# An antibody Fv against a Clostridium DUF3658 protein

The target was a DUF3658 domain-containing protein from Clostridium.

Target sequence: MDFERYSSLMALWEKLKRENSNIRVYEDNQVKSAHIDYFDDMILCYTCKKFMHSVRIIGEVIGKAESYVSDTFIFWRVTELIRNGKISCRGNLGLMRELEIKKNNR

Starting Fv, numbered sequentially along each chain: VH: EVQLVQSGAEVKKPGESLKISCKGSGYSIEDYAMGWVRQMPGEGLEWLGIIWPEEDDAKYSPSFQGQVTISVDKSINTAYLHWSSLKASDTAMYFCARASGDFLTGGGYSNYLGPWGQGTLVTVSS VL: EIQMTQSPSTLSASVGDRVTITCRASQSIRSYLAWYQQKPGKAPKLLIYKASNLASGVPSRFSASGSGTEFTLTISGLQPDDFATYYCQQYLSTKWAFGQGTKVEIK

All structures and binding effects described here were computed by a model, and none was measured.

## CDR-H3 and its neighbouring loops

We begin with two changes made together, VH Tyr109 to Ser and VL Thr94 to Ile. Computed binding went down sharply, and the model could not place the antibody with confidence. In the parent sequence, VH Tyr109 lay against target Leu93, while VL Thr94 rested on target Arg90 and Gly91 and made a backbone hydrogen bond with the latter. Losing a large ring or a small hydroxyl group could have hurt, but this step could not tell the two apart.

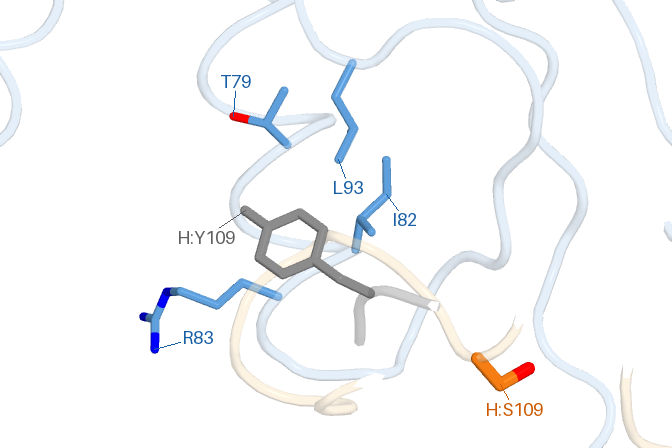
VH Tyr109 to Ser, overlaid on the parent pose near target Thr79, Ile82, Arg83 and Leu93, with the old side chain gray, the new one orange and the target blue. Each close-up shows one of several predicted models, with close polar atoms joined by dashes; the text follows the consensus of the predictions, so the two can differ.

Step two combined VH Gly106 to Glu, VH Gly107 to Tyr and VL Ser28 to Leu. This was a far poorer predicted binder, again without a reliable pose. VH Gly106 had only grazed target Arg83, VH Gly107 had no lasting contact, and VL Ser28 had sat against target Phe3. Glycine allows backbone shapes that other residues resist, so replacing two in a row may have distorted CDR-H3.

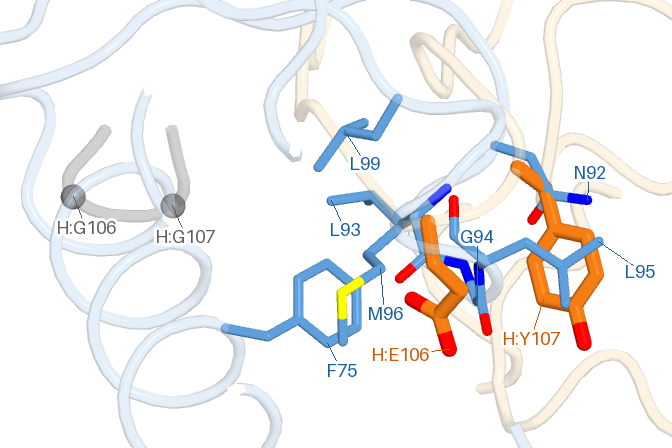
VH Gly106 to Glu and Gly107 to Tyr, overlaid on the parent pose near target Phe75, Asn92 to Met96 and Leu99.

Next came VH Asp31 to Arg, VH Tyr109 to Phe and VL Leu92 to Ile. The modelled interaction got weaker, and its geometry became uncertain. VH Asp31 had formed a salt bridge with target Arg106, which an arginine would be expected to repel. VH Tyr109 and VL Leu92 had both touched target Leu93, so removing the hydroxyl from one or moving the branch point of the other might also have mattered.

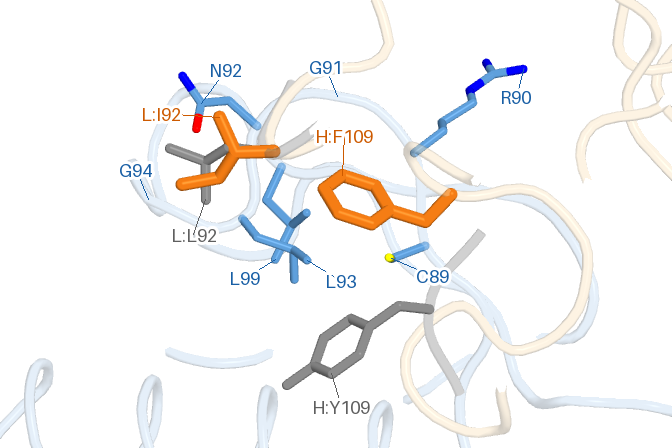
VH Tyr109 to Phe and VL Leu92 to Ile, overlaid on the parent pose beside target Cys89 to Gly94 and Leu99.

Step four was a single change in CDR-H2, VH Glu54 to Leu, and it was predicted to be damaging. The glutamate had paired with target Lys102. Leucine has similar bulk but no charge, and with it no dependable pose emerged, which suggests that this salt bridge helped to hold the antibody in place. After these four steps, the starting design was still the parent sequence.

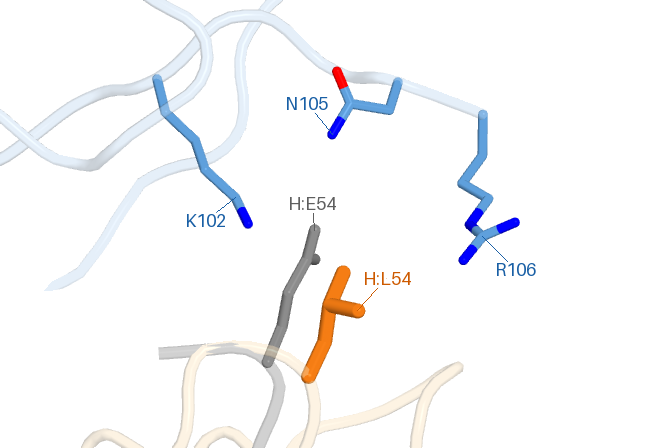
VH Glu54 to Leu, overlaid on the parent pose near target Lys102, Asn105 and Arg106.

## Around the target's N-terminal helix and Leu93 loop

Step five took us to the light chain, with VL Arg30 to Tyr, VL Leu92 to Met and VL Thr94 to Asp. Computed binding went up, and all three were carried forward. Where VL Arg30 had rested only on target Met10, the tyrosine spread across target Phe3, Tyr6, Ser7, Met10 and Gly94. An aromatic ring is a natural partner for such a largely nonpolar helix face.

The flexible VL Met92 kept the backbone hydrogen bond to target Leu93 and extended its packing to target Asn92. VL Asp94 gave up packing against target Arg90 but added a hydrogen bond to the backbone of target Gly91. The pose also shifted, losing the VH Asp31 salt bridge, the contact of VH Tyr109 with target Leu93 and that of VL Ser93 with target Asn92. The gain therefore belonged to the three changes as a group.

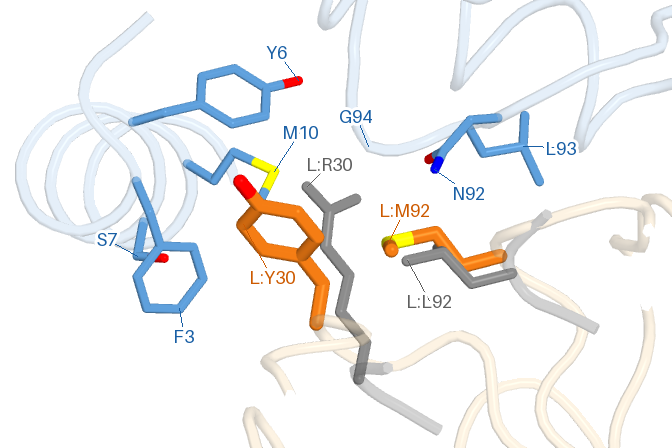
VL Arg30 to Tyr and Leu92 to Met, with target Phe3, Tyr6, Ser7, Met10 and Asn92 to Gly94.

In step six, VH Ser110 to Tyr left computed binding about where it was, and the serine stayed. It had made no persistent contact, whereas the tyrosine reached target Ile82 and Leu93. The pose moved too, bringing VH Tyr109 against target Phe51, Ser88 and Lys102. Notice that these extra contacts brought no predicted advantage.

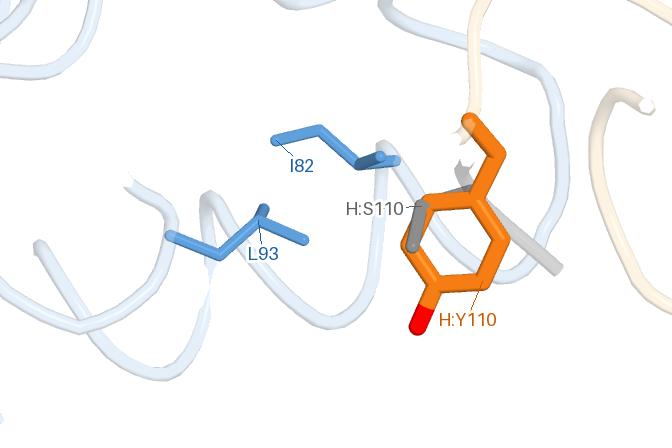
VH Ser110 to Tyr, beside target Ile82 and Leu93.

Then came VL Ser28 to Gly, in CDR-L1. The modelled interaction got stronger, and this became the parent sequence. The serine had leaned on target Phe3, which the glycine hardly reached. As the pose adjusted, VH Tyr109 met target Ser88 and VL Met92 lost its packing against target Leu93. These contacts do not readily explain the gain, although a smaller, more flexible residue may have let the loop settle beside the helix.

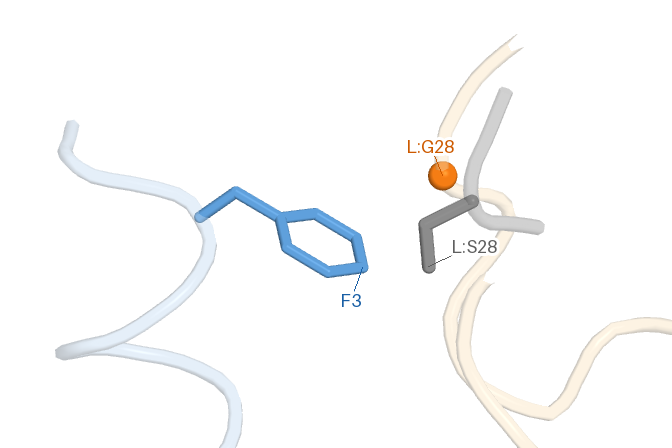
VL Ser28 to Gly, next to target Phe3.

## The Arg83 flank and the light-chain loops

Step eight paired VH Phe103 to Ala with VL Lys50 to Arg. The pair was predicted to be advantageous, and both were kept. By then VH Phe103 only brushed target Arg83 and Asn84, and the alanine made no regular contact. VL Lys50, in CDR-L2, had bridged to target Glu14 and Glu80 while sitting near the positive target Lys17 and Arg83. The arginine lost those bridges, moved clear of target Lys17 and lay against target Arg83 despite their shared charge. Arginines can stack through their flat ends, but the contacts left this result largely unexplained.

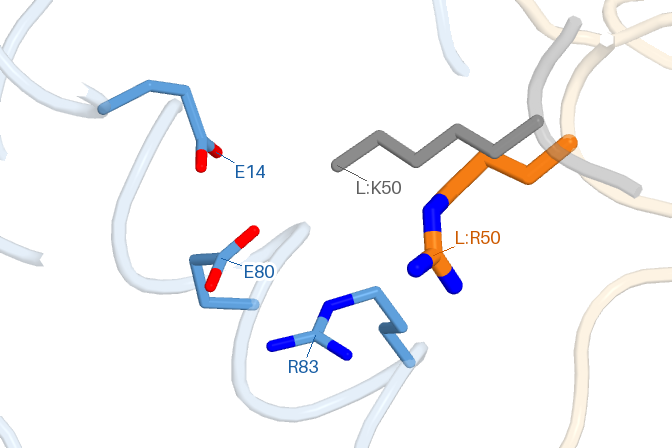
VL Lys50 to Arg, with target Glu14, Glu80 and Arg83.

With VL Ile29 to Lys and VL Met92 to Gln, the antibody became much less likely to bind, by the model, and both were dropped. VL Ile29 had scarcely touched target Phe3; the lysine packed there and formed a salt bridge with target Glu4. VL Gln92 kept the backbone hydrogen bond but lost target Asn92, and VL Arg50 came near target Lys17 while pairing with target Glu80. Meanwhile, VL Tyr30 came away from target Phe3, Tyr6 and Ser7. Position 29 usually points inward to support CDR-L1, so a charge there may have dislodged the tyrosine, at a cost the new salt bridges did not repay.

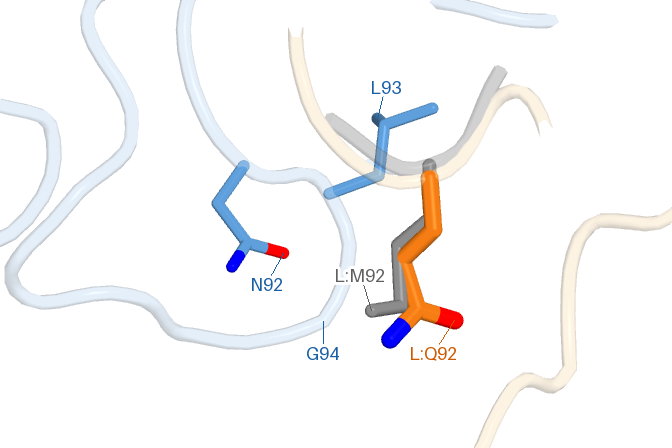
VL Met92 to Gln, against target Asn92, Leu93 and Gly94.

Step ten brought VH Ser28 to Asn, VH Ala58 to Thr and VH Ser110 to Tyr. The set was predicted to be tolerated, with no real gain, and was not retained. VH positions 28 and 58 stayed out of steady contact before and after. VH Ser110 had just skimmed target Leu93, and this time the tyrosine lay on target Arg83 and hydrogen-bonded to its backbone.

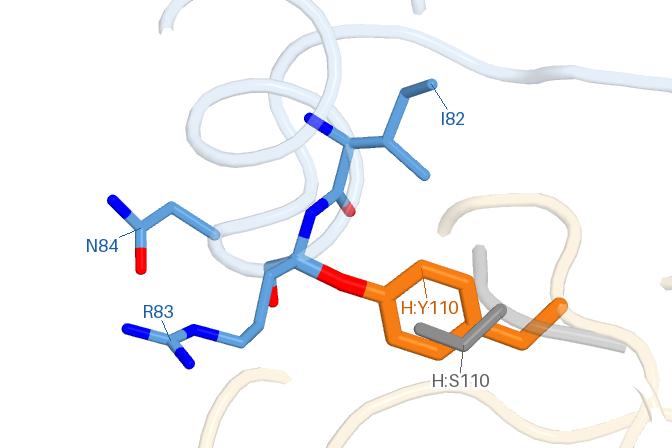
VH Ser110 to Tyr, near target Ile82, Arg83 and Asn84.

## CDR-H2 and target Lys102

In step eleven, the changes were VH Glu54 to Asp, VH Glu55 to Ser and VL Asp94 to Asn. Computed binding fell, so the parent sequence stood. The shorter VH Asp54 still paired with target Lys102 but lost a hydrogen bond to target Asn105. VH Ser55 only grazed target Arg90, giving up both the glutamate's bridge to target Lys102 and its packing on target Phe51. VL Asn94 kept the backbone-to-backbone bond with target Gly91 but lost the additional one, while VL Ser93 regained target Asn92. Reach and charge both seemed to matter, though their shares could not be separated.

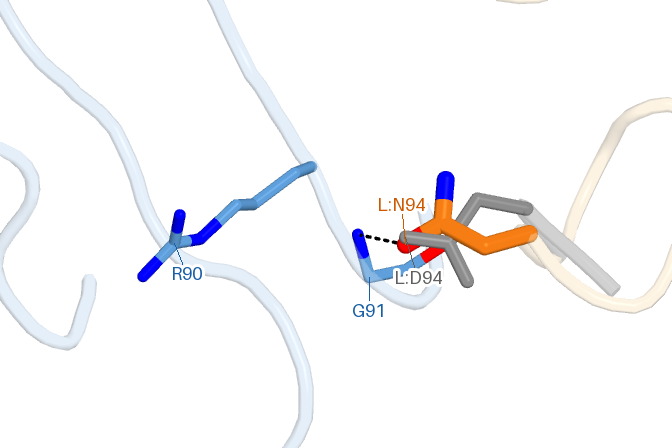
VL Asp94 to Asn, beside target Arg90 and Gly91.

Step twelve made VH Glu54 to Arg, VH Glu55 to Asp and VL Tyr32 to His. This was predicted to be severely damaging, with no trustworthy pose, and it was set aside. Both glutamates had engaged target Lys102; now one carried the same charge as that lysine and the other was shorter. VL Tyr32 had covered target Leu93, for which histidine offers a smaller, more polar ring. Charge repulsion is a plausible cause, consistent with the earlier loss on removing the acid at VH 54.

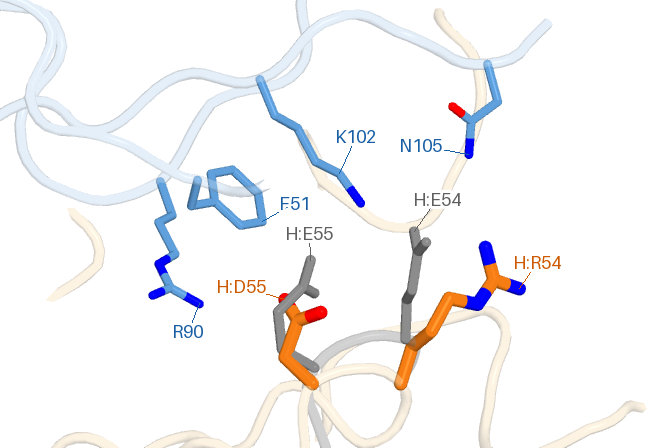
VH Glu54 to Arg and Glu55 to Asp, with target Phe51, Arg90, Lys102 and Asn105.

## Between target Arg83 and Leu93

Step thirteen tested VH Ser110 to Tyr alone on the current parent sequence. Computed binding was essentially unchanged, and serine remained. Both residues made only glancing contact with target Leu93. The ring had sat differently each time it appeared, suggesting that it had room but no well-defined pocket.

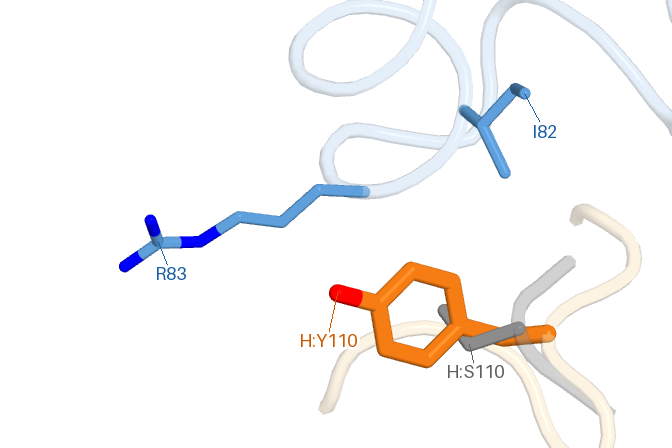
VH Ser110 to Tyr, near target Ile82 and Arg83.

Step fourteen joined VH Ser28 to Asn, VH Asn111 to Gly and VL Arg50 to Glu. The result was a better predicted binder and became the parent sequence. Neither heavy-chain position held a contact before or after, but VL Glu50 replaced the like-charge encounter with target Arg83 by a salt bridge. VH Ser110 also gained a hydrogen bond to the backbone of target Cys89, perhaps because the adjacent glycine freed the loop. The charge reversal is an attractive explanation, but it was not isolated, and arginine at this position had itself been part of an improvement.

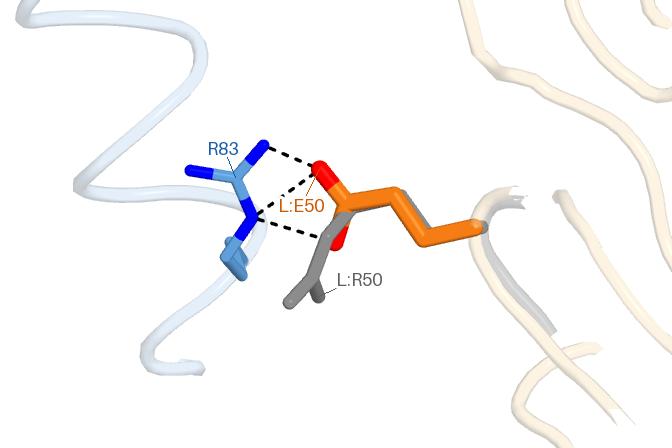
VL Arg50 to Glu, facing target Arg83.

VH Gly107 to Arg, in step fifteen, made little difference to the modelled interaction and was not kept. The glycine had lightly touched target Gly85 and Asn104, and the arginine only brushed the latter. This part of CDR-H3 could evidently accept a large side chain, so bulk at VH 107 need not have caused the loss in step two.

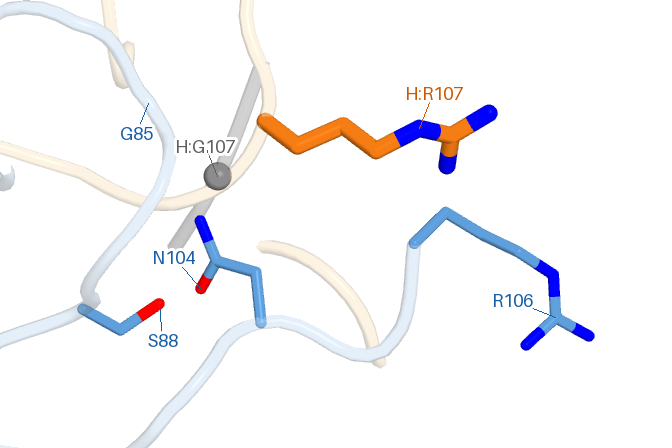
VH Gly107 to Arg, near target Gly85, Ser88, Asn104 and Arg106.

Step sixteen was VL Tyr32 to Leu. Computed binding went down, and the tyrosine was retained. Both side chains packed against target Leu93, but with leucine the hydrogen bond from VH Ser110 to target Cys89 disappeared. The broad tyrosine ring may have supported neighbouring CDR-H3 as well as touching the target, a job that neither leucine nor the earlier histidine would do as well.

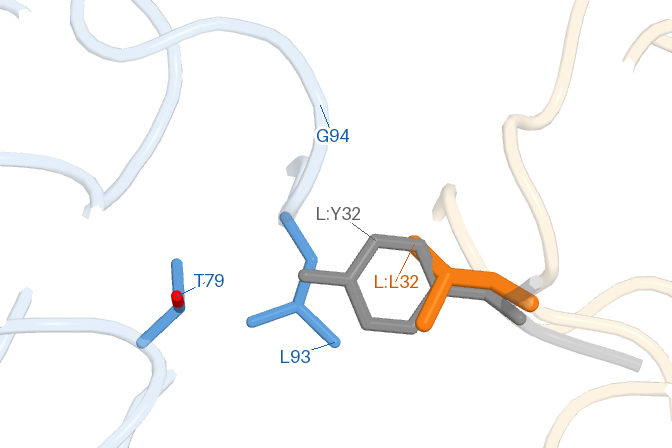
VL Tyr32 to Leu, with target Thr79, Leu93 and Gly94.

## The interface as a whole

The best design came from step fourteen. It was a far better predicted binder than the start, with a confidently modelled interface. In VH it carried Ser28 to Asn, Phe103 to Ala and Asn111 to Gly. In VL it carried Ser28 to Gly, Arg30 to Tyr, Lys50 to Glu, Leu92 to Met and Thr94 to Asp.

Final sequence: VH: EVQLVQSGAEVKKPGESLKISCKGSGYNIEDYAMGWVRQMPGEGLEWLGIIWPEEDDAKYSPSFQGQVTISVDKSINTAYLHWSSLKASDTAMYFCARASGDALTGGGYSGYLGPWGQGTLVTVSS VL: EIQMTQSPSTLSASVGDRVTITCRASQGIYSYLAWYQQKPGKAPKLLIYEASNLASGVPSRFSASGSGTEFTLTISGLQPDDFATYYCQQYMSDKWAFGQGTKVEIK

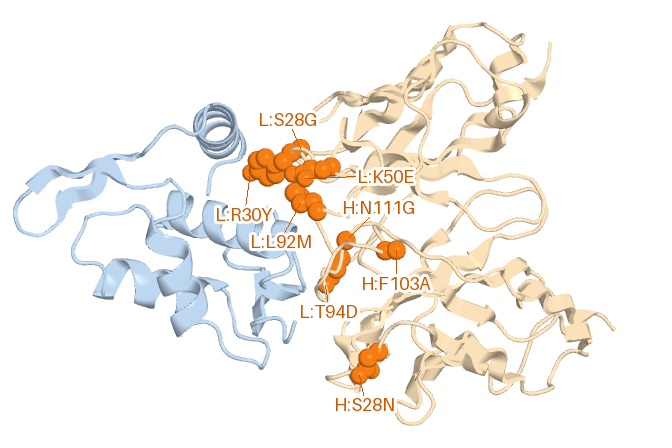
The whole final complex, with the target pale blue, the antibody pale orange and the side chains that differ from the start as orange spheres.

So what did this target want? The predictions favored acids facing its basic residues: VH Glu54 and Glu55 at target Lys102, VH Asp57 at target Arg90 and, less certainly, VL Glu50 at target Arg83. They favored aromatic rings on its nonpolar surfaces, with VL Tyr30 across the N-terminal helix and VL Tyr32 on target Leu93. VH Trp52, never varied, lay on target Phe51 and Arg90, and VH Tyr109 on target Ile82 and Cys89. Along the target loop from Gly91 to Gly94, the favored design used VL Met92 and Asp94 to combine close packing with backbone hydrogen bonds, and beside target Phe3 it was better off with a glycine at VL 28.

The predictions argued against removing the charge at VH 54 or replacing the tyrosine at VL 32. More tentatively, they disfavored shortening the CDR-H2 glutamates or putting a charge at VL 29. Extra bulk at VH 107 or 110 brought no computed benefit, even where it added contacts.